# Substitutions in a minibinder against a KTSC domain-containing protein

The target is a KTSC domain-containing protein from Bacillales, possibly just one domain of it: MQFLFKYRGKVYTDIFTVSMYSMTRKQWRDKGYEDSPSIVLYGGNGRLFAYYTPEEPPDEFFDNKSKDGFNKKYSKQLNLLRRMINDDVPKIAKTFKPANYKPRKIVKAR

The starting design is a 76-residue minibinder: VPTESTVTGPRVVRRDGYEIQIWKSEADGEIRYFVAVYPPGEFEPRSVMFNPEDDRELTDDEVAELALAEYRRQQQ

Computed backbone of the complex, before any changes:
């Protein structure tokens, strides 16, 4: 699952990627994923949801000739992208839960 | 100075056997919707995000309808 940053009809980048893993929280830690850039959203019933966000803005937001390295043409888009990554995503992540479904144990999850 | 967002949700809507979870983000009079679409019988959601055209607040039913339409378009 991937949320995309769109501004005035143009898609620039992903901002929030959620992946589902067939593992427990213990298995996640045992595999060393606690040190990964992915952050656990929810774990239960042999399923684990984790997310990550981009480390950098899209290339078109940069300008090597500018004072701060950013393209002033895209300053509003950059500000919105930063707000969404720093404020929106963490707040969504705190409230994320799986769909209302009847959980079944995944027999082949080993 | 960046304005901090107000995020509410999830609101849960069921439509055509889908479960649709909706978050609304609001900052500086701009509204954005983050939507997770769970197809019938699936545990892994699909995502849809809306940018409001006129920063108009939508009802949960309007958001769900647009999200399903966009999800179905993405499956083509």
């Amino acid at each position: 699952m991937q949320f995309l940053f769109k501004y005035r009809g143009k898609v620039y980048t992903d901002i929030f990627t959620v992946s589902m893993y067939s593992m427990t929280r213990k298995q996640w830690r045992d595999k060393g994923y606690e040190d990964s850039p992915s952050i656990v959203l929810y774990g239960g019933n042999g399923r684990l949801f984790a997310y990550y966000t981009p480390e950098e803005p899209p290339d078109e937001f940069f300008d090597n000739k500018s004072k701060d390295g950013f393209n002033k043409k895209y300053s509003k888009q950059l500000n919105l992208l930063r707000r969404m990554i720093n404020d929106d995503v963490p707040k969504i992540a705190k409230t994320f839960k799986p769909a209302n479904y009847k959980p079944r144990k995944i027999v082949k999850a080993r | 100075v960046p304005t901090e967002s107000t995020v509410t949700g999830p609101r849960v809507v069921r439509r055509d056997g889908y479960e649709i979870q909706i978050w609304k983000s609001e900052a500086d009079g701009e509204i954005r919707y983050f939507v997770a679409v769970y197809p019938p019988g699936e545990f892994e959601p699909r995502s849809v995000m809306f940018n409001p055209e006129d920063d108009r607040e939508l009802t949960d039913d309007e958001v769900a309808e647009l999200a399903l339409a966009e999800y179905r378009r993405q499956q083509q």

The binder meets the target mainly with side chains from its strands. On the target, the site includes strand residues M1, Q2, F3 and F16, a helical stretch that mixes nonpolar M84 and I92 with charged R83, D87, D88 and K91, and a loop running from F96 to Y101.

All structures and effects on binding here are computed, not measured, and reflect a prediction model's assessment of the interface. Each trial substitutes binder residues in the working design, meaning the best design so far.

Trial 1. E4K leaves predicted affinity about the same. In a binder loop, E4 forms a salt bridge with target K91 but lies near the like charge of target D87. Lysine gives up the bridge and only grazes D87. Losing an attraction and a repulsion together may roughly cancel, and E4 stays.

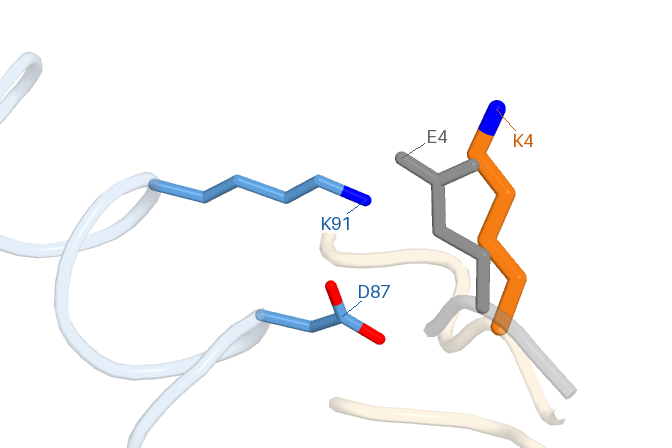
E4K is shown with the old side chain in gray, the new one in orange, and target D87 and K91 in blue. Throughout, dashed lines are the polar contacts of just the one model drawn; the text follows the consensus of the predictions, so the two can differ.

Trial 2. W23T makes predicted affinity much lower. From the binder's third strand, tryptophan rests against target I92 and F96 and hydrogen bonds to target T95. The model cannot place the threonine replacement with confidence, so its contacts are uncertain. Such a small side chain probably cannot replace the broad indole ring, and the working design keeps W23.

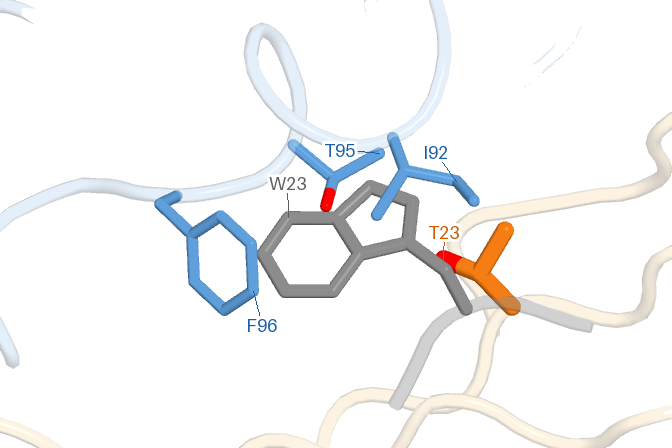
W23T is shown with target I92, T95 and F96.

Trial 3. F43L has little effect on predicted affinity. This binder loop residue trades faint contact with target R47 and F49 for packing against target Y101. The new contact brings no evident advantage, and the substitution is set aside.

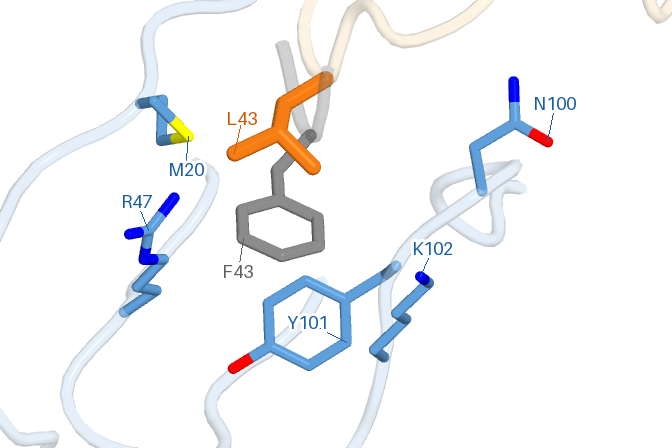
F43L appears among target M20, R47, N100, Y101 and K102.

Trial 4. With S47L, predicted affinity increases. Serine, on the binder's fifth strand, touches target M1 and F3 and hydrogen bonds to the backbone of target Q2. Leucine loses that bond but packs against all three and reaches target F16 and F96. Binder A36 also gains contact with target F96, and binder E44 with target M1. Covering this aromatic patch appears to be worth more than the hydrogen bond, and S47L joins the working design.

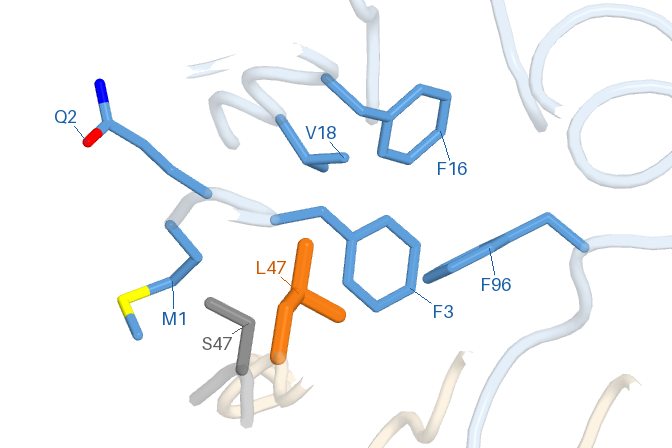
S47L is shown with target M1, Q2, F3, F16, V18 and F96.

Trial 5. Y38F is about as likely to bind as the working design, by the model. On the binder's fourth strand, tyrosine hydrogen bonds to target Y42 and the backbone of target K97, and lies against target A99. Phenylalanine lacks the hydroxyl and simply contacts target P98 and A99. Those hydrogen bonds seem to add little net benefit, perhaps because water can satisfy the same groups. Y38 is retained.

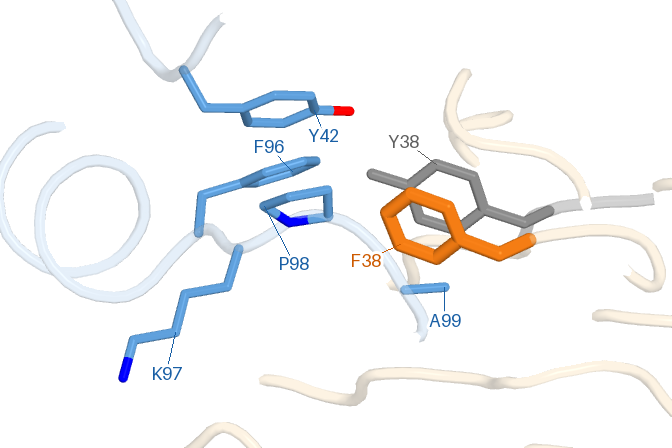
Y38F is drawn beside target Y42 and F96 through A99.

Trial 6. After F34M, predicted affinity is essentially unchanged. Binder F34, on the fourth strand, sits among target F3, M84, D88 and I92. Methionine keeps only F3 and I92, which suggests that a flexible nonpolar side chain reaching those two is sufficient. The working design keeps F34.

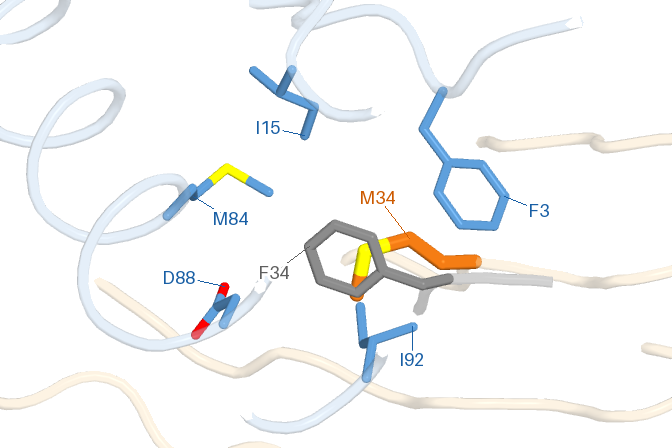
F34M is shown with target F3, I15, M84, D88 and I92.

Trial 7. E19W and R32E together leave predicted affinity about level. At binder position 19, on the third strand, tryptophan still touches target A99 but loses glutamate's hydrogen bond to the backbone of target N100. At position 32, on the fourth strand, glutamate keeps arginine's contact with target M84 and loses target L80. Added bulk and a reversed charge are tolerated as a pair, but neither is adopted.

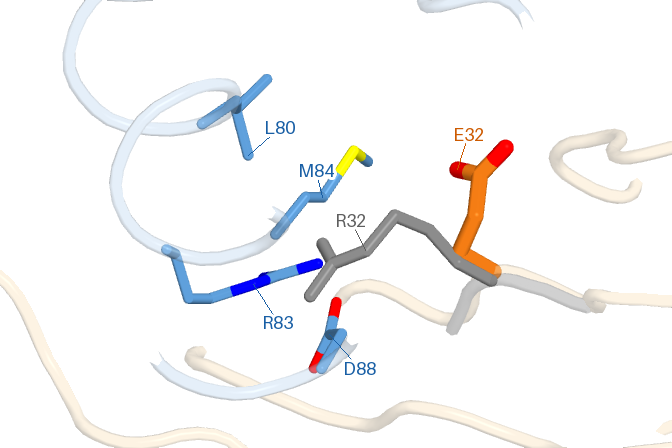
R32E appears with target L80, R83, M84 and D88.

Trial 8. E19D with R46A makes no appreciable difference to predicted affinity. The shorter binder D19 stays against target A99 without bonding to target N100. Binder R46, on the fifth strand, only skims target M1, and alanine makes no lasting contact. Neither original side chain seems essential, and the working design stands.

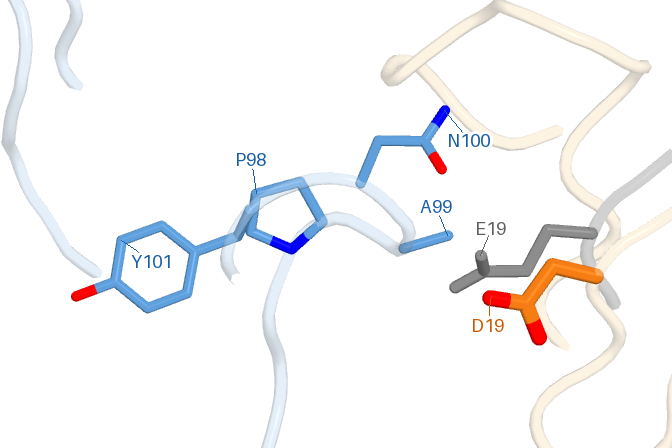
E19D is shown with target P98, A99, N100 and Y101.

Trial 9. Combining D28P and R32K gives much the same predicted affinity. Proline removes a binder loop's salt bridge to target R83. Lysine preserves the packing against target L80 and M84 and adds a salt bridge to target D88. One bridge may compensate for the other, or both may matter little. The pair is not carried forward.

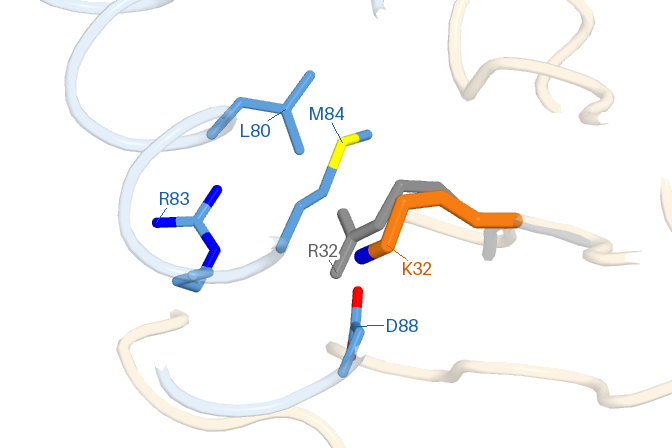
R32K is drawn with target L80, R83, M84 and D88.

Trial 10. With E44L, predicted affinity holds roughly steady. Glutamate in this binder loop lies against target M1, and leucine touches both M1 and target F49. The contacts do not explain why the extra nonpolar packing brings no gain. E44 remains.

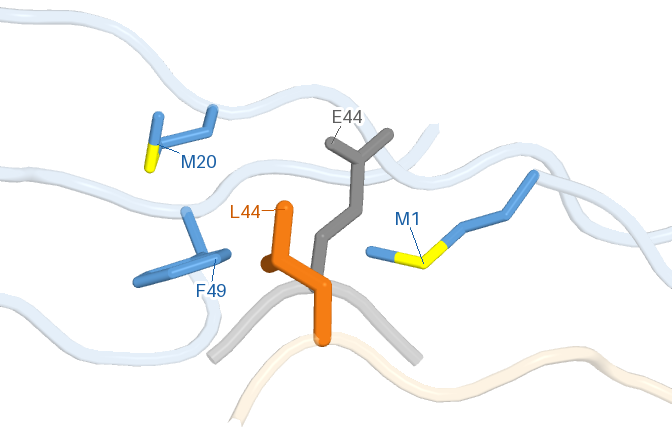
E44L is shown beside target M1, M20 and F49.

Trial 11. V7L and V35A leave the design about equally likely to bind, by the model. On the binder's first strand, leucine keeps valine's contacts with target D88 and K91 and extends to target I92. Binder position 35, on the fourth strand, only brushes target F3 with either side chain. Any benefit from the longer reach is apparently small or offset by V35A, and both valines stay.

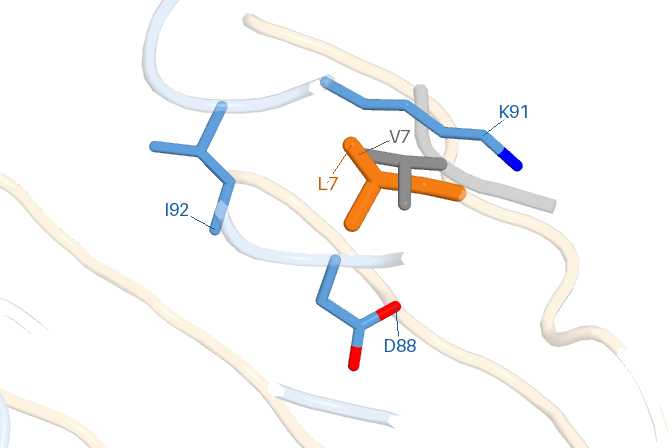
V7L appears with target D88, K91 and I92.

Trial 12. Q21W plus R32M yields no clear change in predicted affinity. Binder Q21, on the third strand, hydrogen bonds to the backbone of target K97, whereas tryptophan leans against that residue. Binder M32 makes only glancing contact with target R83 and M84, in place of arginine's packing against target L80 and M84. New contacts from binder S5 and S25 to target R83 may balance the losses. Neither substitution is kept.

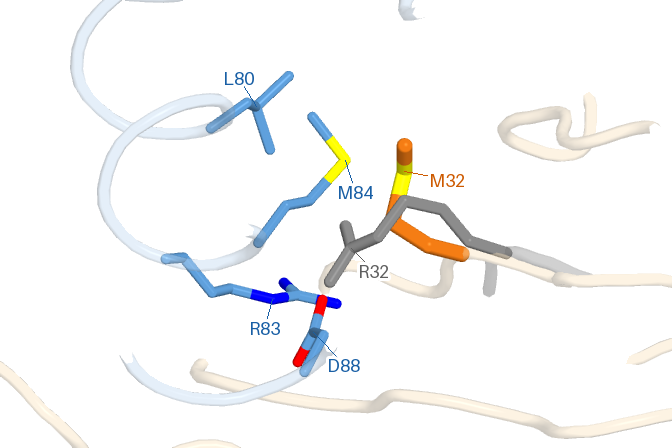
R32M is shown with target L80, R83, M84 and D88.

Trial 13. E30F leaves predicted affinity close to where it is. On the binder's fourth strand, glutamate scarcely reaches target L80 and R83, while phenylalanine settles against L80. Binder Q21 meanwhile loses its hydrogen bond to target K97, possibly offsetting the new packing. The working design keeps E30.

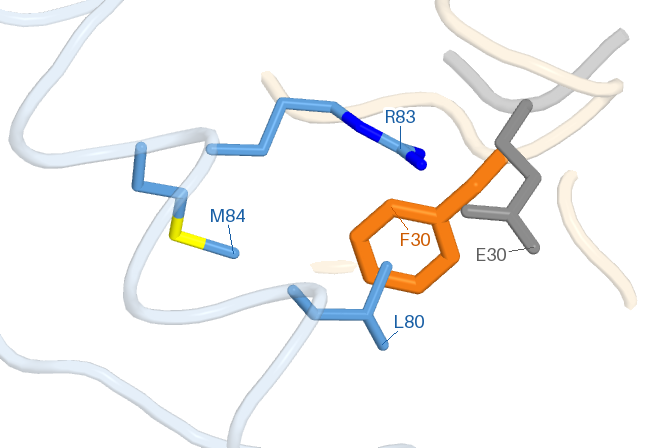
E30F is drawn beside target L80, R83 and M84.

Trial 14. With W23Y, predicted affinity decreases. Tyrosine still meets target I92, but loses tryptophan's contact with target F96 and its hydrogen bond to target T95. Binder A36 also parts from F96. The drop is smaller than with threonine, suggesting that a single ring does part of the job while the larger indole spans all three target residues. W23 stays.

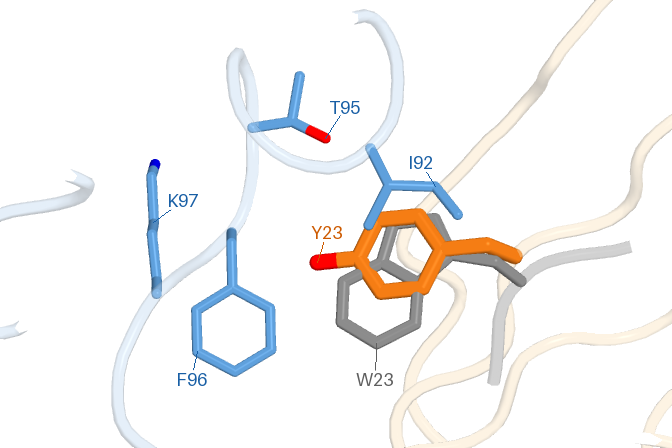
W23Y is shown with target I92, T95, F96 and K97.

Trial 15. L47I and V48L make the design less likely to bind, by the model. Binder I47 keeps target F3 and F16 and adds V18, but loses target M1, Q2 and F96. Its strand neighbor at position 48 has only marginal contact with target F3 before and after. Isoleucine branches closer to the backbone than leucine and may fit this patch less well, although V48L could also contribute. Both are discarded.

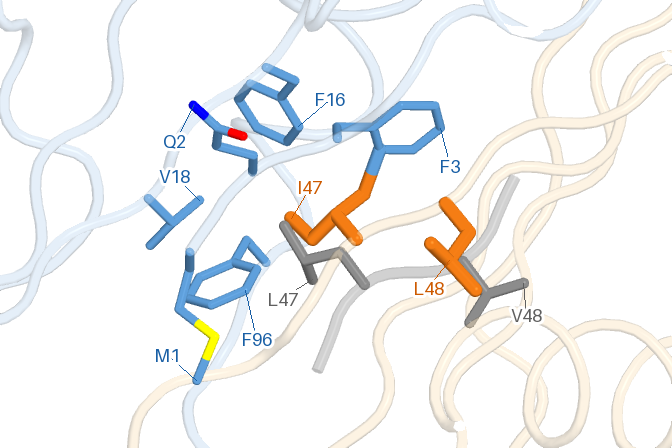
L47I and V48L appear with target M1, Q2, F3, F16, V18 and F96.

Trial 16. For Y38E with L47K, predicted affinity is lower. Binder E38 has no stable contact, where tyrosine meets target Y42, K97 and A99. Binder K47 remains against target M1, Q2 and F3, with a hydrogen bond between its backbone and that of Q2, but leaves target F16 and F96. The binder shifts and forms new salt bridges to target K6 and R104. Charge probably suits these largely nonpolar surfaces poorly, though the two effects cannot be separated. The working design is unchanged.

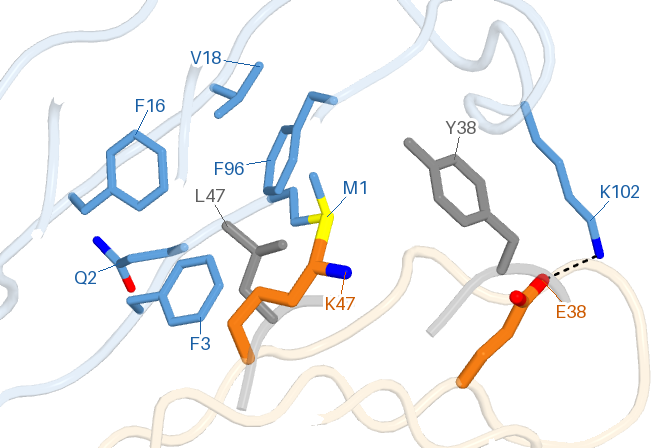
L47K and Y38E are shown with target M1, Q2, F3, F16, V18, F96 and K102.

Trial 17. For P39A with R46F, predicted affinity is higher. Binder loop position 39 has no persistent target contact in either form, and F46 lacks even arginine's slight touch on target M1. The only gain is elsewhere, between binder S5 and target R83. The contacts do not account for this result, and an effect on the binder's own conformation is only a possibility. Both substitutions enter the working design.

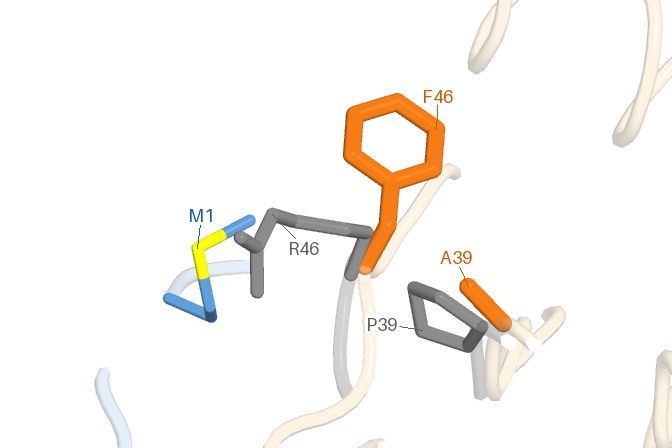
R46F and P39A are drawn with target M1.

Trial 18. E19T, Y38F and F43L together make the design more likely to bind, by the model. Binder T19 maintains contact with target A99. Binder F38 gives up the hydrogen bond to target K97 and contact with target P98, and lies against target F96 and A99. Binder L43 keeps target R47 and adds target N100 and Y101, while the backbones of binder A39 and E42 gain hydrogen bonds to N100. Y38F and F43L each make little difference alone in earlier designs, so the apparently closer fit to the target loop may depend on their combination, on E19T or on the substitutions adopted since. All three are carried forward.

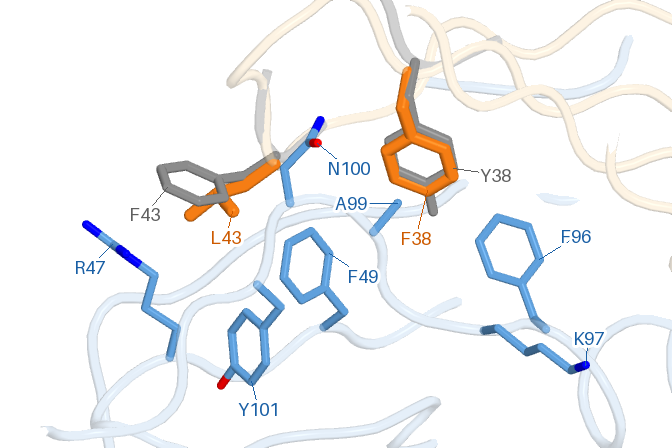
Y38F and F43L appear with target R47, F49, F96, K97, A99, N100 and Y101.

Trial 19. With F38Y and L47M, predicted affinity decreases sharply. Binder Y38 leaves target F96, lying against target P98, A99 and N100 and hydrogen bonding to the A99 backbone. Binder M47 holds target F3 and F96 but loses M1, Q2 and F16. Farther away, binder S5, V7 and P10 lose packing contacts as new polar contacts appear. Poorer coverage of the aromatic patch is a plausible cause, but neither substitution can be blamed alone. Both are rejected.

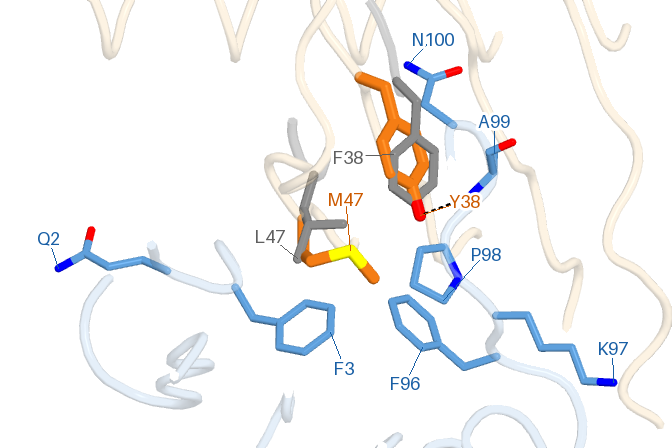
L47M and F38Y are shown with target Q2, F3 and F96 through N100.

The best design overall is the one from trial 18, carrying E19T, Y38F, P39A, F43L, R46F and S47L. Its predicted affinity is much higher than that of the starting design, and its interface is modelled with confidence.

Its sequence is: VPTESTVTGPRVVRRDGYTIQIWKSEADGEIRYFVAVFAPGELEPFLVMFNPEDDRELTDDEVAELALAEYRRQQQ

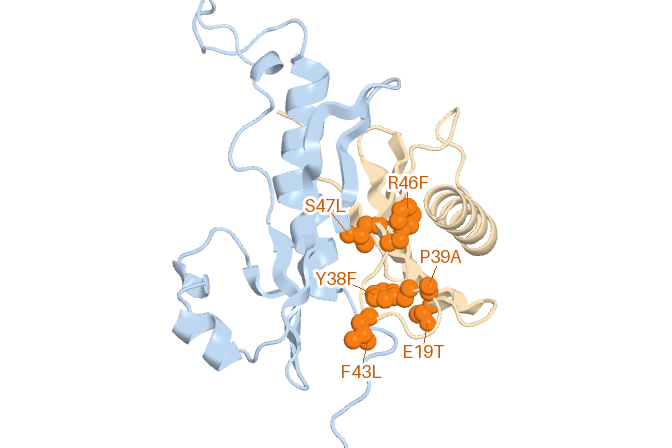
The final complex has the target in pale blue and the binder in pale orange, with side chains that differ from the start as orange spheres.

Against this target, the predictions favor a binder that covers the nonpolar surface formed by target F3, F16, I92 and F96. Binder positions 23 and 47 show the clearest preferences. At 23, tryptophan spans target I92 and F96 while hydrogen bonding to target T95. At 47, leucine reaches from the target's first three residues to F16 and F96. Binder position 34 supports them with a sizable nonpolar side chain, either phenylalanine or methionine. Along the target loop, the predictions favor binder T19, F38 and L43 as a group, in a design that already has A39 and F46, a pair whose benefit is unexplained.

The predictions argue against shrinking binder W23, and against replacing L47 with serine or, in the combinations tried, with isoleucine, lysine or methionine. Placing charges at binder positions 38 and 47 together is unfavorable, as is restoring Y38 alongside M47. Rearranging charges at binder positions 4, 28 and 32, or adding nonpolar contact at 7, 30 and 44, is tolerated in these trials but brings no clear gain in predicted affinity.